Biochemist: The target is a peptidase C39-like domain-containing protein from Bacteroidota, possibly just one domain of it: MSEDIKLDFKVELQAGQRMCWAAVAITVSKFYDKESESNQIDLAKDVFGENYDQFYSPESALSIYNNLSSELNRSLTRAEISEELINGRPITACMKHFVGWHLVVIYGISQNKLLIADPLLGEVQCEIDAFTDAYETYYSWTHTYKTKAANE

The starting binder is a nanobody, numbered sequentially rather than by an antibody scheme: QVQLVESGGGLVQAGGSLRLSCAASGSTGTIANKGWYRQAPGKERELVAAILDDGITLYADSVKGRFTISRDNAKNTVYLQMNSLKPEDTAVYYCNFGFSEREGGILIRTNYWGKGTPVTVSS

In silico complex, binder last:
């Protein structure tokens, strides 16, 4: 019996064109640490200095605040998604197309739809199979970054 | 609600051409993105071509220069012109229409798939 699950996850729009990783790292960190005052621009400057609007790997980004649990070179099934969410863990998904990639966070599931924090679009809802194969038409879900609280 | 009807598939010799069509019924509203996908036996479904709501087109490297996606928004129809066909283009071709609406600050994405139209390219 599958129930609706929605984590108390706050979406942030990315602060720069190449900074979906920073938005994800910051929002995941704030999800697990409500007292955090970190922000995307300071984080990106710490990584890259003054020319900070640059791509950064999702693995590295989630590791900054010790929020990376594991990396999988695949999408998750509905059951796997539900298990992470039931245990209070948002899921970072790497969405790829021909020449680029984008990073989003799954923070909930309601009936047959995923609740997505997209650093470009804000809060998005879409069907699970559409997210997997046809997110924004041309993205597919290729990599998963499971998250954890920093003290785990 | 929205139904997608594909046509134009069939058997063709290598080097030949086919034109696929996919018409949406049940709605005359704005359609955001449209795409053609294909699935060969034993393989995962892959994106072949997309046309975005702003008219930008994207193509898989394997079809670039040979296939052309186009649309007729008045008819809610997307087309795929396939030229210089090769045996490796053999697959079931699917269209996908992506609809978007914003509800209270939340972006709702709904995708509809066609049933598929088989394309066989003989050597």
């Amino acid at each position: 019996m599958s129930e609706d699950i929605k984590l108390d996850f706050k979406v942030e729009l990315q602060a720069g064109q190449r900074m979906c990783w920073a938005a994800v790292a910051i929002t995941v960190s704030k999800f697990y640490d409500k007292e955090s005052e970190s922000n995307q621009i300071d984080l990106a400057k710490d990584v890259f200095g003054e020319n900070y609007d640059q791509f950064y790997s999702p693995e590295s980004a989630l590791s900054i605040y010790n929020n990376l649990s594991s990396e999988l070179n695949r999408s998750l099934t509905r059951a796997e998604i539900s298990e992470e969410l039931i245990n209070g863990r948002p899921i970072t998904a790497c969405m790829k197309h021909f020449v680029g990639w984008h990073l989003v966070v799954i923070y909930g599931i309601s009936q047959n739809k995923l609740l997505i924090a997209d650093p470009l679009l804000g809060e998005v809802q879409c069907e699970i199979d559409a997210f997997t194969d046809a997110y924004e038409t041309y993205y597919s879900w290729t990599h998963t970054y499971k998250t954890k609280a920093a003290n785990e | 609600q929205v139904q997608l009807v594909e046509s134009g598939g069939g058997l063709v010799q290598a080097g030949g051409s086919l034109r696929l069509s996919c018409a949406a019924s049940g709605s005359t509203g704005t359609i955001a993105n449209k795409g053609w996908y294909r699935q060969a036996p034993g393989k995962e479904r892959e994106l072949v071509a997309a046309i975005l709501d702003d008219g930008i087109t994207l193509y898989a490297d394997s079809v670039k220069g040979r296939f052309t996606i186009s649309r007729d928004n008045a008819k809610n129809t997307v087309y795929l012109q396939m030229n210089s066909l090769k045996p490796e283009d053999t697959a079931v071709y699917y269209c996908n229409f992506g609809f978007s609406e914003r509800e209270g600050g939340i972006l709702i994405r709904t995708n509809y798939w066609g049933k598929g139209t088989p394309v066989t390219v003989s050597s």

Where do they meet?

Structural biologist: The binder's CDR3 runs along a target strand, pairing backbones with Glu123 and Gln125. Its framework, CDR1 and CDR2 cover the target's Phe98 and the loop from Ala134 to Tyr138. All structures and outcomes here are computed predictions, with no assay behind them.

Biochemist: Take Leu107→Ser with Ile108→Asp. In CDR3, Leu107 rests on target Leu121 and Val124, and Ile108 on Gln125. Is this variant predicted to bind more tightly or loosely?

Structural biologist: Much more loosely, with no reliable pose. Small polar side chains probably give up useful packing along the strand, though either replacement could be responsible.

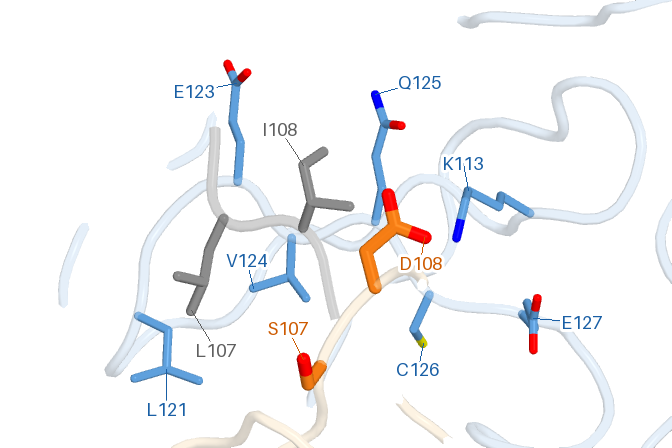
Leu107→Ser and Ile108→Asp on the earlier pose near target Leu121, Val124 and Gln125, with old side chains gray, new ones orange and target residues blue. These views use one predicted model apiece and draw its polar contacts as dashes; the discussion ignores those that don't recur across predictions.

Biochemist: In CDR1, Asn33 hydrogen-bonds to target Thr137; in CDR2, Leu58 lies against Tyr138. Where does Asn33→Lys with Leu58→Arg stand in predicted binding?

Structural biologist: Far behind the starting design, and its placement is uncertain. Long, charged side chains may suit these uncharged partners poorly.

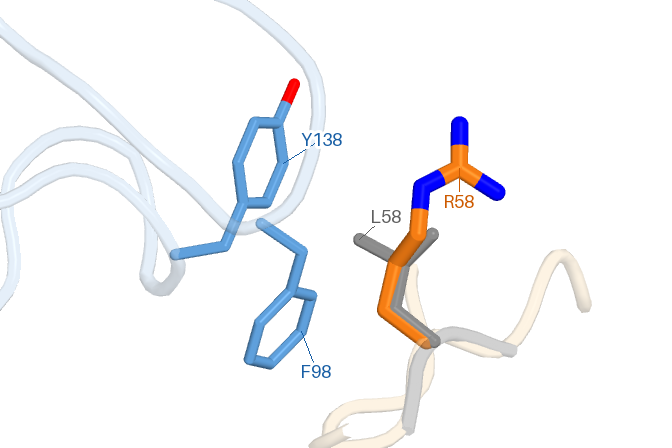
Leu58→Arg on the earlier pose, beside target Phe98 and Tyr138.

Biochemist: Does Leu107→Arg alone, at the contact with target Leu121 and Val124, cost any predicted binding?

Structural biologist: Yes, binding is predicted to drop. No dependable complex emerges, so there are no contacts to explain why.

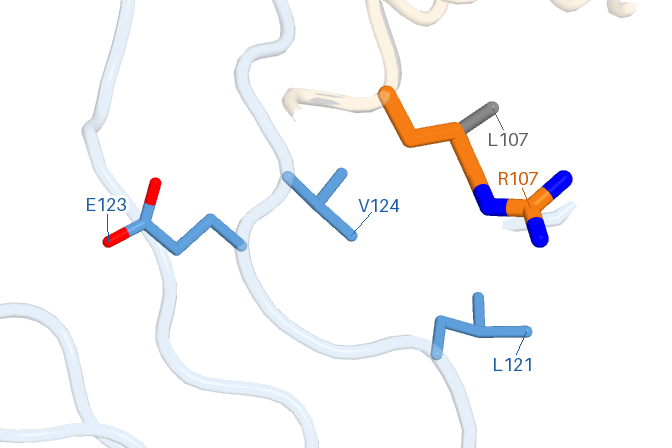
Leu107→Arg near target Leu121, Glu123 and Val124.

Biochemist: CDR2's Leu52 also touches target Tyr138. With Leu52→Tyr, would the modelled complex be more or less stable?

Structural biologist: Much less stable, without a settled pose. A rigid aromatic ring may not fit where leucine does.

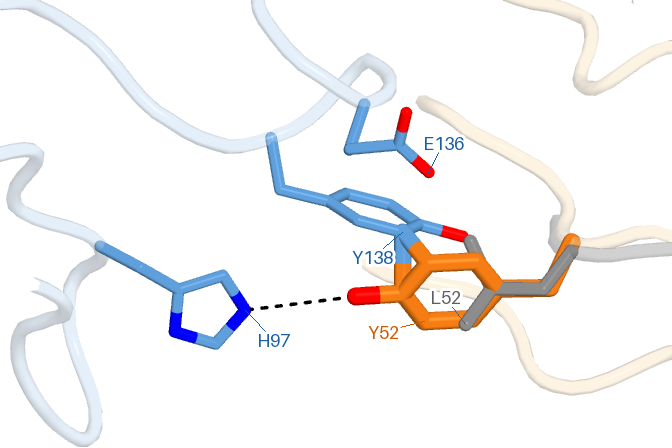
Leu52→Tyr near target His97, Glu136 and Tyr138.

Biochemist: Does Leu52→Phe with Leu58→Pro, changing both CDR2 contacts with target Tyr138, give better predicted affinity?

Structural biologist: No, far poorer, and the docking is unresolved. The ring may crowd the site, or proline may distort the binder's backbone.

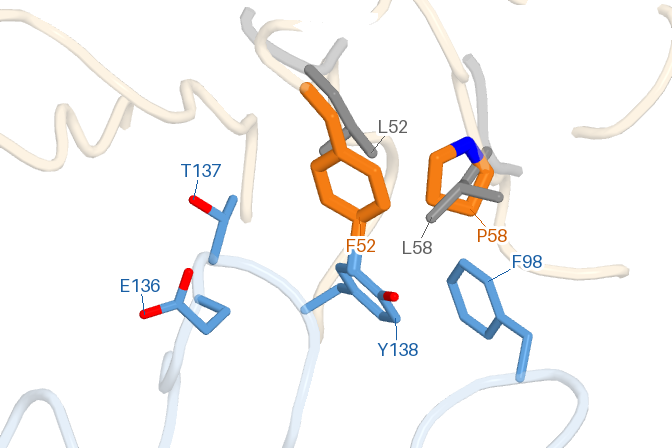
Leu52→Phe and Leu58→Pro near target Phe98, Thr137 and Tyr138.

Biochemist: In CDR3, Arg109 pairs backbones with target Gln125, touches Cys126 and forms a salt bridge with Glu136, while Thr110 only grazes Lys113. Is Arg109→Gln with Thr110→Asn predicted to be tighter or looser?

Structural biologist: Tighter, so both replacements enter the best design so far. Gln109 keeps the Gln125 and Cys126 contacts, packs against Tyr135, and hydrogen-bonds to the backbones of Ala134 and Glu136. Its own backbone bonds to target Lys113, as does Asn110. The binder's Arg102 also gains a bond to the Leu121 backbone. Neutral amides can both donate and accept hydrogen bonds, and this network plausibly outweighs the lost salt bridge, though neither replacement can be credited separately.

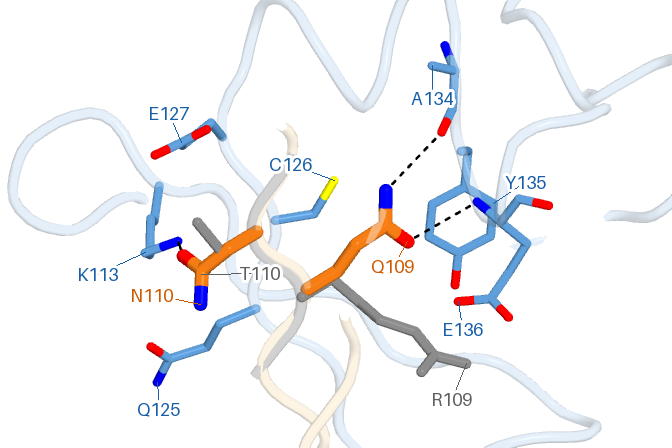
Arg109→Gln and Thr110→Asn among target Lys113, Gln125, Cys126, Ala134, Tyr135 and Glu136.

Biochemist: Asn111, in CDR3, sits against target Ala130. Where do the predictions put Asn111→Trp relative to that design?

Structural biologist: Far behind, with no trustworthy pose. The double ring is probably too large for the space beside Ala130.

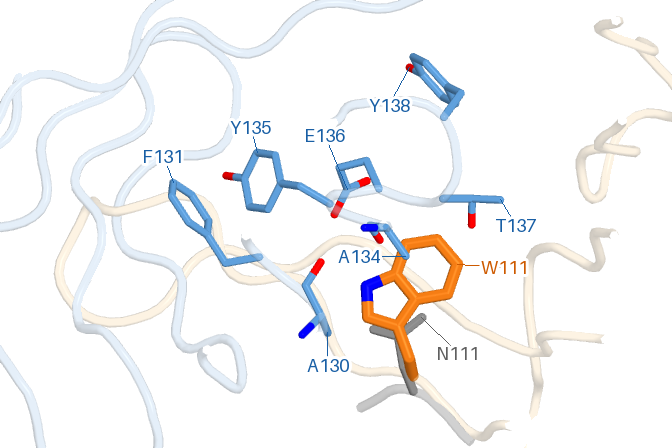
Asn111→Trp on the earlier pose, near target Ala130, Ala134 and Tyr135.

Biochemist: Does Asn33→Leu with Arg102→Leu cost any predicted binding? The old residues hydrogen-bond to target Thr137 and the Leu121 backbone, respectively.

Structural biologist: Yes, a large loss is predicted, and the binder's position becomes unclear. Leucine side chains can make neither bond, which may be why.

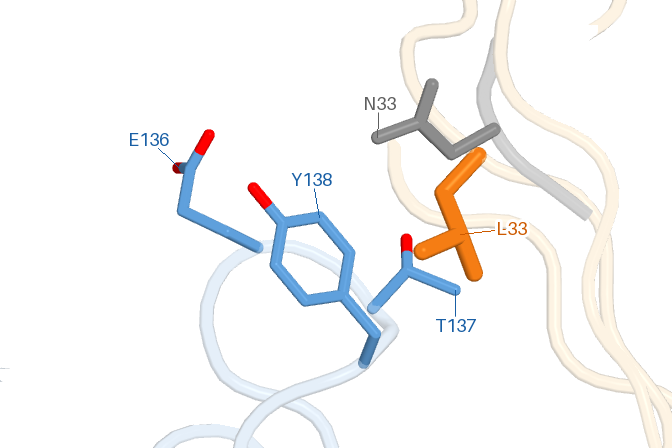
Asn33→Leu on the earlier pose, near target Glu136, Thr137 and Tyr138.

Biochemist: Leu52 contacts target Tyr138, and Gln109 bonds to the backbone at Ala134 and Glu136. Would Leu52→Phe with Gln109→Ile make the modelled complex more or less stable?

Structural biologist: Much less stable, with no convincing arrangement. Isoleucine lacks the bonding amide, but the ring at 52 is just as plausible a cause.

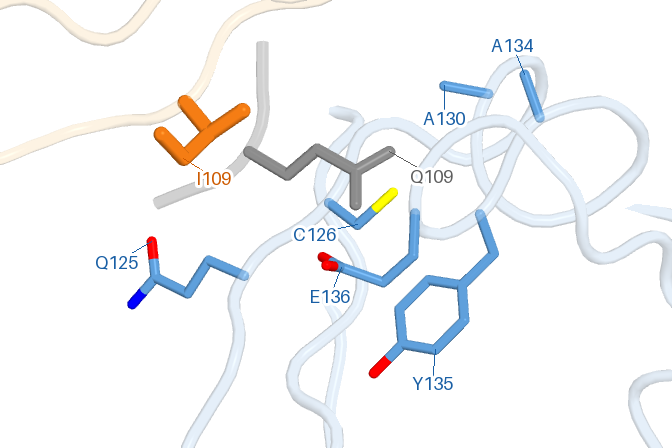
Gln109→Ile on the earlier pose, near target Cys126, Ala134, Tyr135 and Glu136.

Biochemist: Asn33 bonds to target Thr137, and Leu58 now touches both Phe98 and Tyr138. Does Asn33→Phe with Leu58→Ile improve predicted affinity?

Structural biologist: No, it is far poorer, and the pose is doubtful. Phenylalanine cannot supply the hydrogen bond, and isoleucine's earlier branching could disturb the aromatic packing.

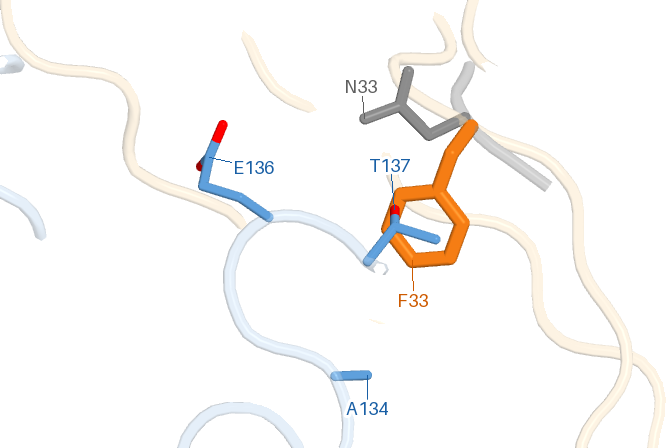
Asn33→Phe on the earlier pose, near target Ala134, Glu136 and Thr137.

Biochemist: Is Arg102→Ile alone, at CDR3's bond to the target Leu121 backbone, predicted to bind more tightly or loosely?

Structural biologist: Much more loosely, with no clear docking. This single replacement suggests that arginine's reach and hydrogen bonding matter here, although it could also be shaping the loop.

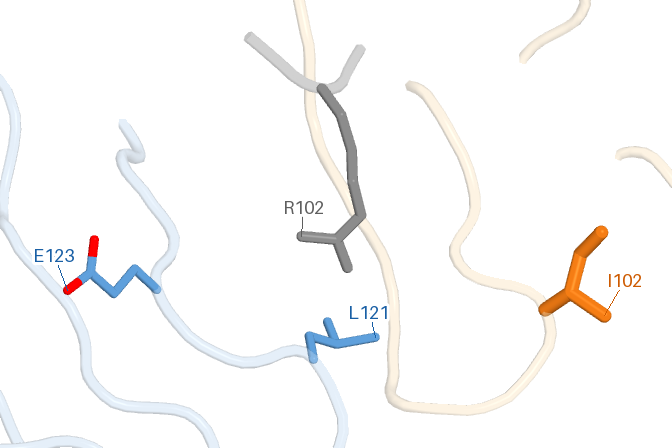
Arg102→Ile on the earlier pose, beside target Leu121 and Glu123.

Biochemist: Where does Arg102→Ile with Leu107→Tyr stand in predicted binding? Both old residues contact target Leu121, and Leu107 also meets Val124.

Structural biologist: Far behind the best design so far, again without a reliable pose. Ile102 alone does that, so we learn only that tyrosine does not compensate.

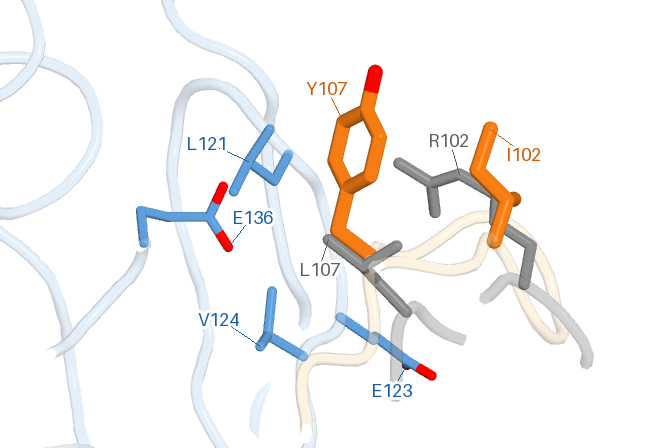
Leu107→Tyr and Arg102→Ile on the earlier pose, near target Leu121, Glu123, Val124 and Glu136.

Biochemist: Does Leu107→Arg with Asn111→His cost any predicted binding? Leu107 covers target Leu121 and Val124, and Asn111 touches Ala130.

Structural biologist: No, a large gain is predicted, and this becomes the best design so far. Arg107 preserves the packing and backbone pairing and adds a salt bridge to Glu136. His111 lies against Ala130 and Ala134, bonds to the Ala134 backbone, and uses its own backbone to bond to Glu127. Gln109 gives up its Ala134 bond but gains one to Glu136 and touches Val124, while Leu52 reaches Thr137.

Arginine's long stem can stand in for leucine while its tip meets the acid. Yet the same replacement does worse in the starting design, so it seems to depend on its neighbors. Perhaps Arg109 competes for Glu136 there, or His111 supplies the benefit here; the variants cannot distinguish these.

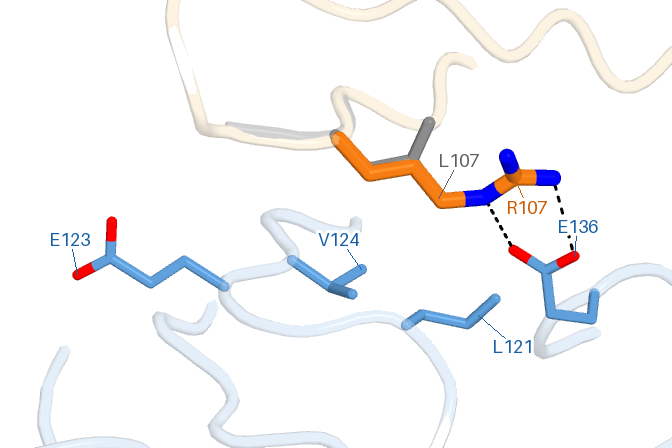
Leu107→Arg with target Leu121, Glu123, Val124 and Glu136.

Biochemist: CDR2's Tyr59 only brushes target Phe98, and CDR3's Gly105 hardly meets Glu123. With Tyr59→Phe and Gly105→Tyr, is the modelled complex more or less stable?

Structural biologist: Much less stable. Both contacts stay marginal, and His111 loses its backbone bond to Glu127. Replacing a flexible glycine might strain CDR3, but the contacts hardly explain so large a drop.

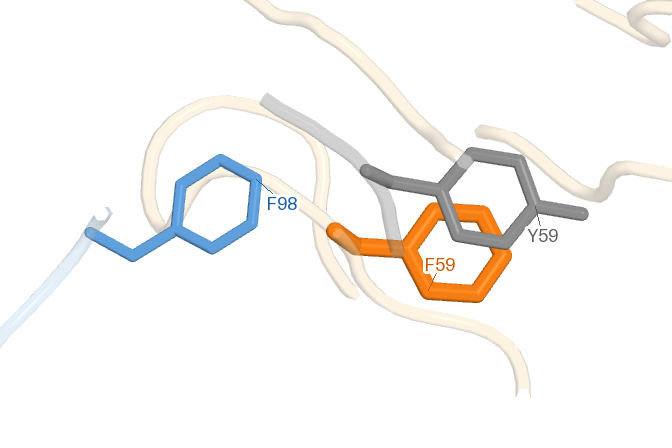
Tyr59→Phe beside target Phe98.

Biochemist: Does Tyr59→Arg with Ile106→Tyr give better predicted affinity? Tyr59 is at the edge of target Phe98, and CDR3's Ile106 rests on Glu123 and Gln125.

Structural biologist: No, far poorer. Arg59 stays peripheral, and Tyr106 keeps the packing and even hydrogen-bonds to target Lys6, but the His111 bond to Glu127 disappears again. Both variants remove Tyr59, so it might support the binder's shape, though neither isolates it.

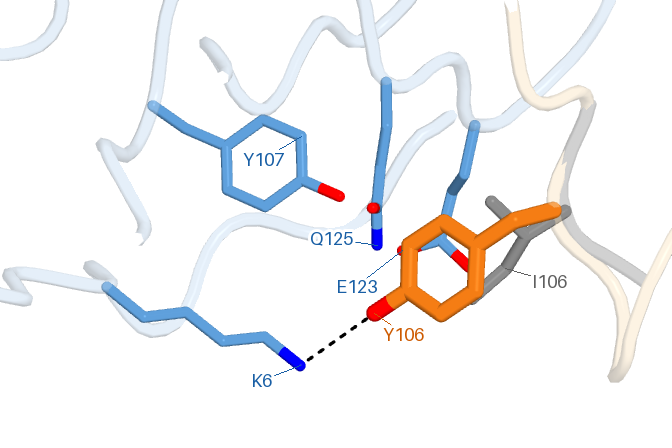
Ile106→Tyr near the target's Lys6, Tyr107, Glu123 and Gln125.

Biochemist: The binder's Gly98, in CDR3, has no consistent target contact. Is Gly98→Met predicted to be tighter or looser?

Structural biologist: Tighter, making it the best design so far. Met98 packs against Glu136, and His111 gains packing against Glu127. The flexible, nonpolar side chain probably fills space that glycine leaves empty.

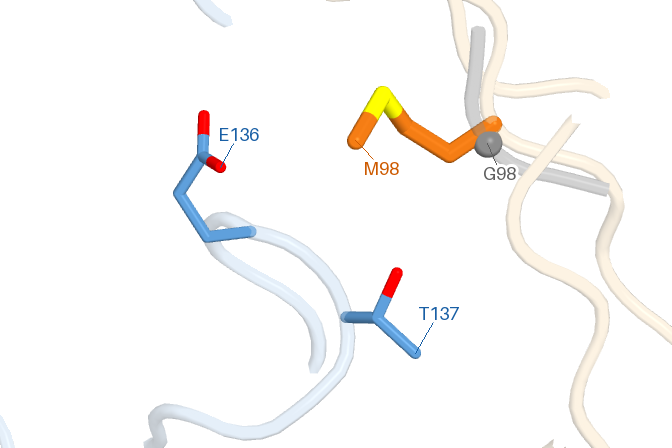
Gly98→Met beside target Glu136 and Thr137.

Biochemist: Where does Asn33→Tyr alone, at the hydrogen bond to target Thr137, stand in predicted binding?

Structural biologist: Behind, so Asn33 stays. Tyr33 touches Glu136 and Thr137 but lacks that bond. Leu52 also loses Thr137, and the binder's framework Arg45 loses its bond to the Asp129 backbone and its packing against Asp133. The ring may nudge the binder out of position.

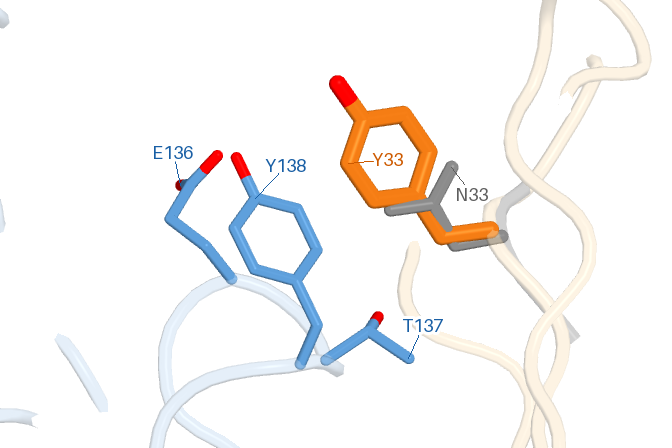
Asn33→Tyr near target Glu136, Thr137 and Tyr138.

Biochemist: Which design comes out best overall?

Structural biologist: The one carrying Gly98→Met, Leu107→Arg, Arg109→Gln, Thr110→Asn and Asn111→His, all in CDR3. It is predicted to bind far better than the start, with a confidently modelled interface. Its sequence is: QVQLVESGGGLVQAGGSLRLSCAASGSTGTIANKGWYRQAPGKERELVAAILDDGITLYADSVKGRFTISRDNAKNTVYLQMNSLKPEDTAVYYCNFMFSEREGGIRIQNHYWGKGTPVTVSS

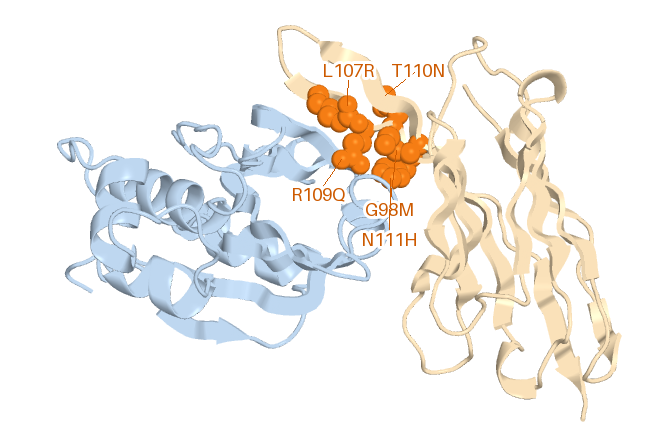
The final complex, with the target pale blue, the binder pale orange and side chains that differ from the start as orange spheres.

Biochemist: What does this target want from a binder?

Structural biologist: The predictions favor a CDR3 that pairs backbones with target Glu123 and Gln125, with side chains gathered around Glu136. That means flexible, nonpolar Met98, hydrogen-bonding amides at 109 and 110, and, alongside those, long, positive Arg107 together with the modest polar ring of His111.

They also favor keeping the binder's Arg102, compact and polar Asn33 at target Thr137, and leucines at 52 and 58 against the aromatic patch of Tyr138 and Phe98. The framework's Tyr37, Arg45, Leu47, Ala60 and Trp113 complete the interface, but no variant changes them.

The predictions argue against aromatic rings at binder positions 33 and 52, tryptophan at 111 and isoleucine at 102. More tentatively, since the evidence comes from paired replacements, they discourage changing Tyr59, Gly105 or Ile106, or putting small polar residues at 107 and 108.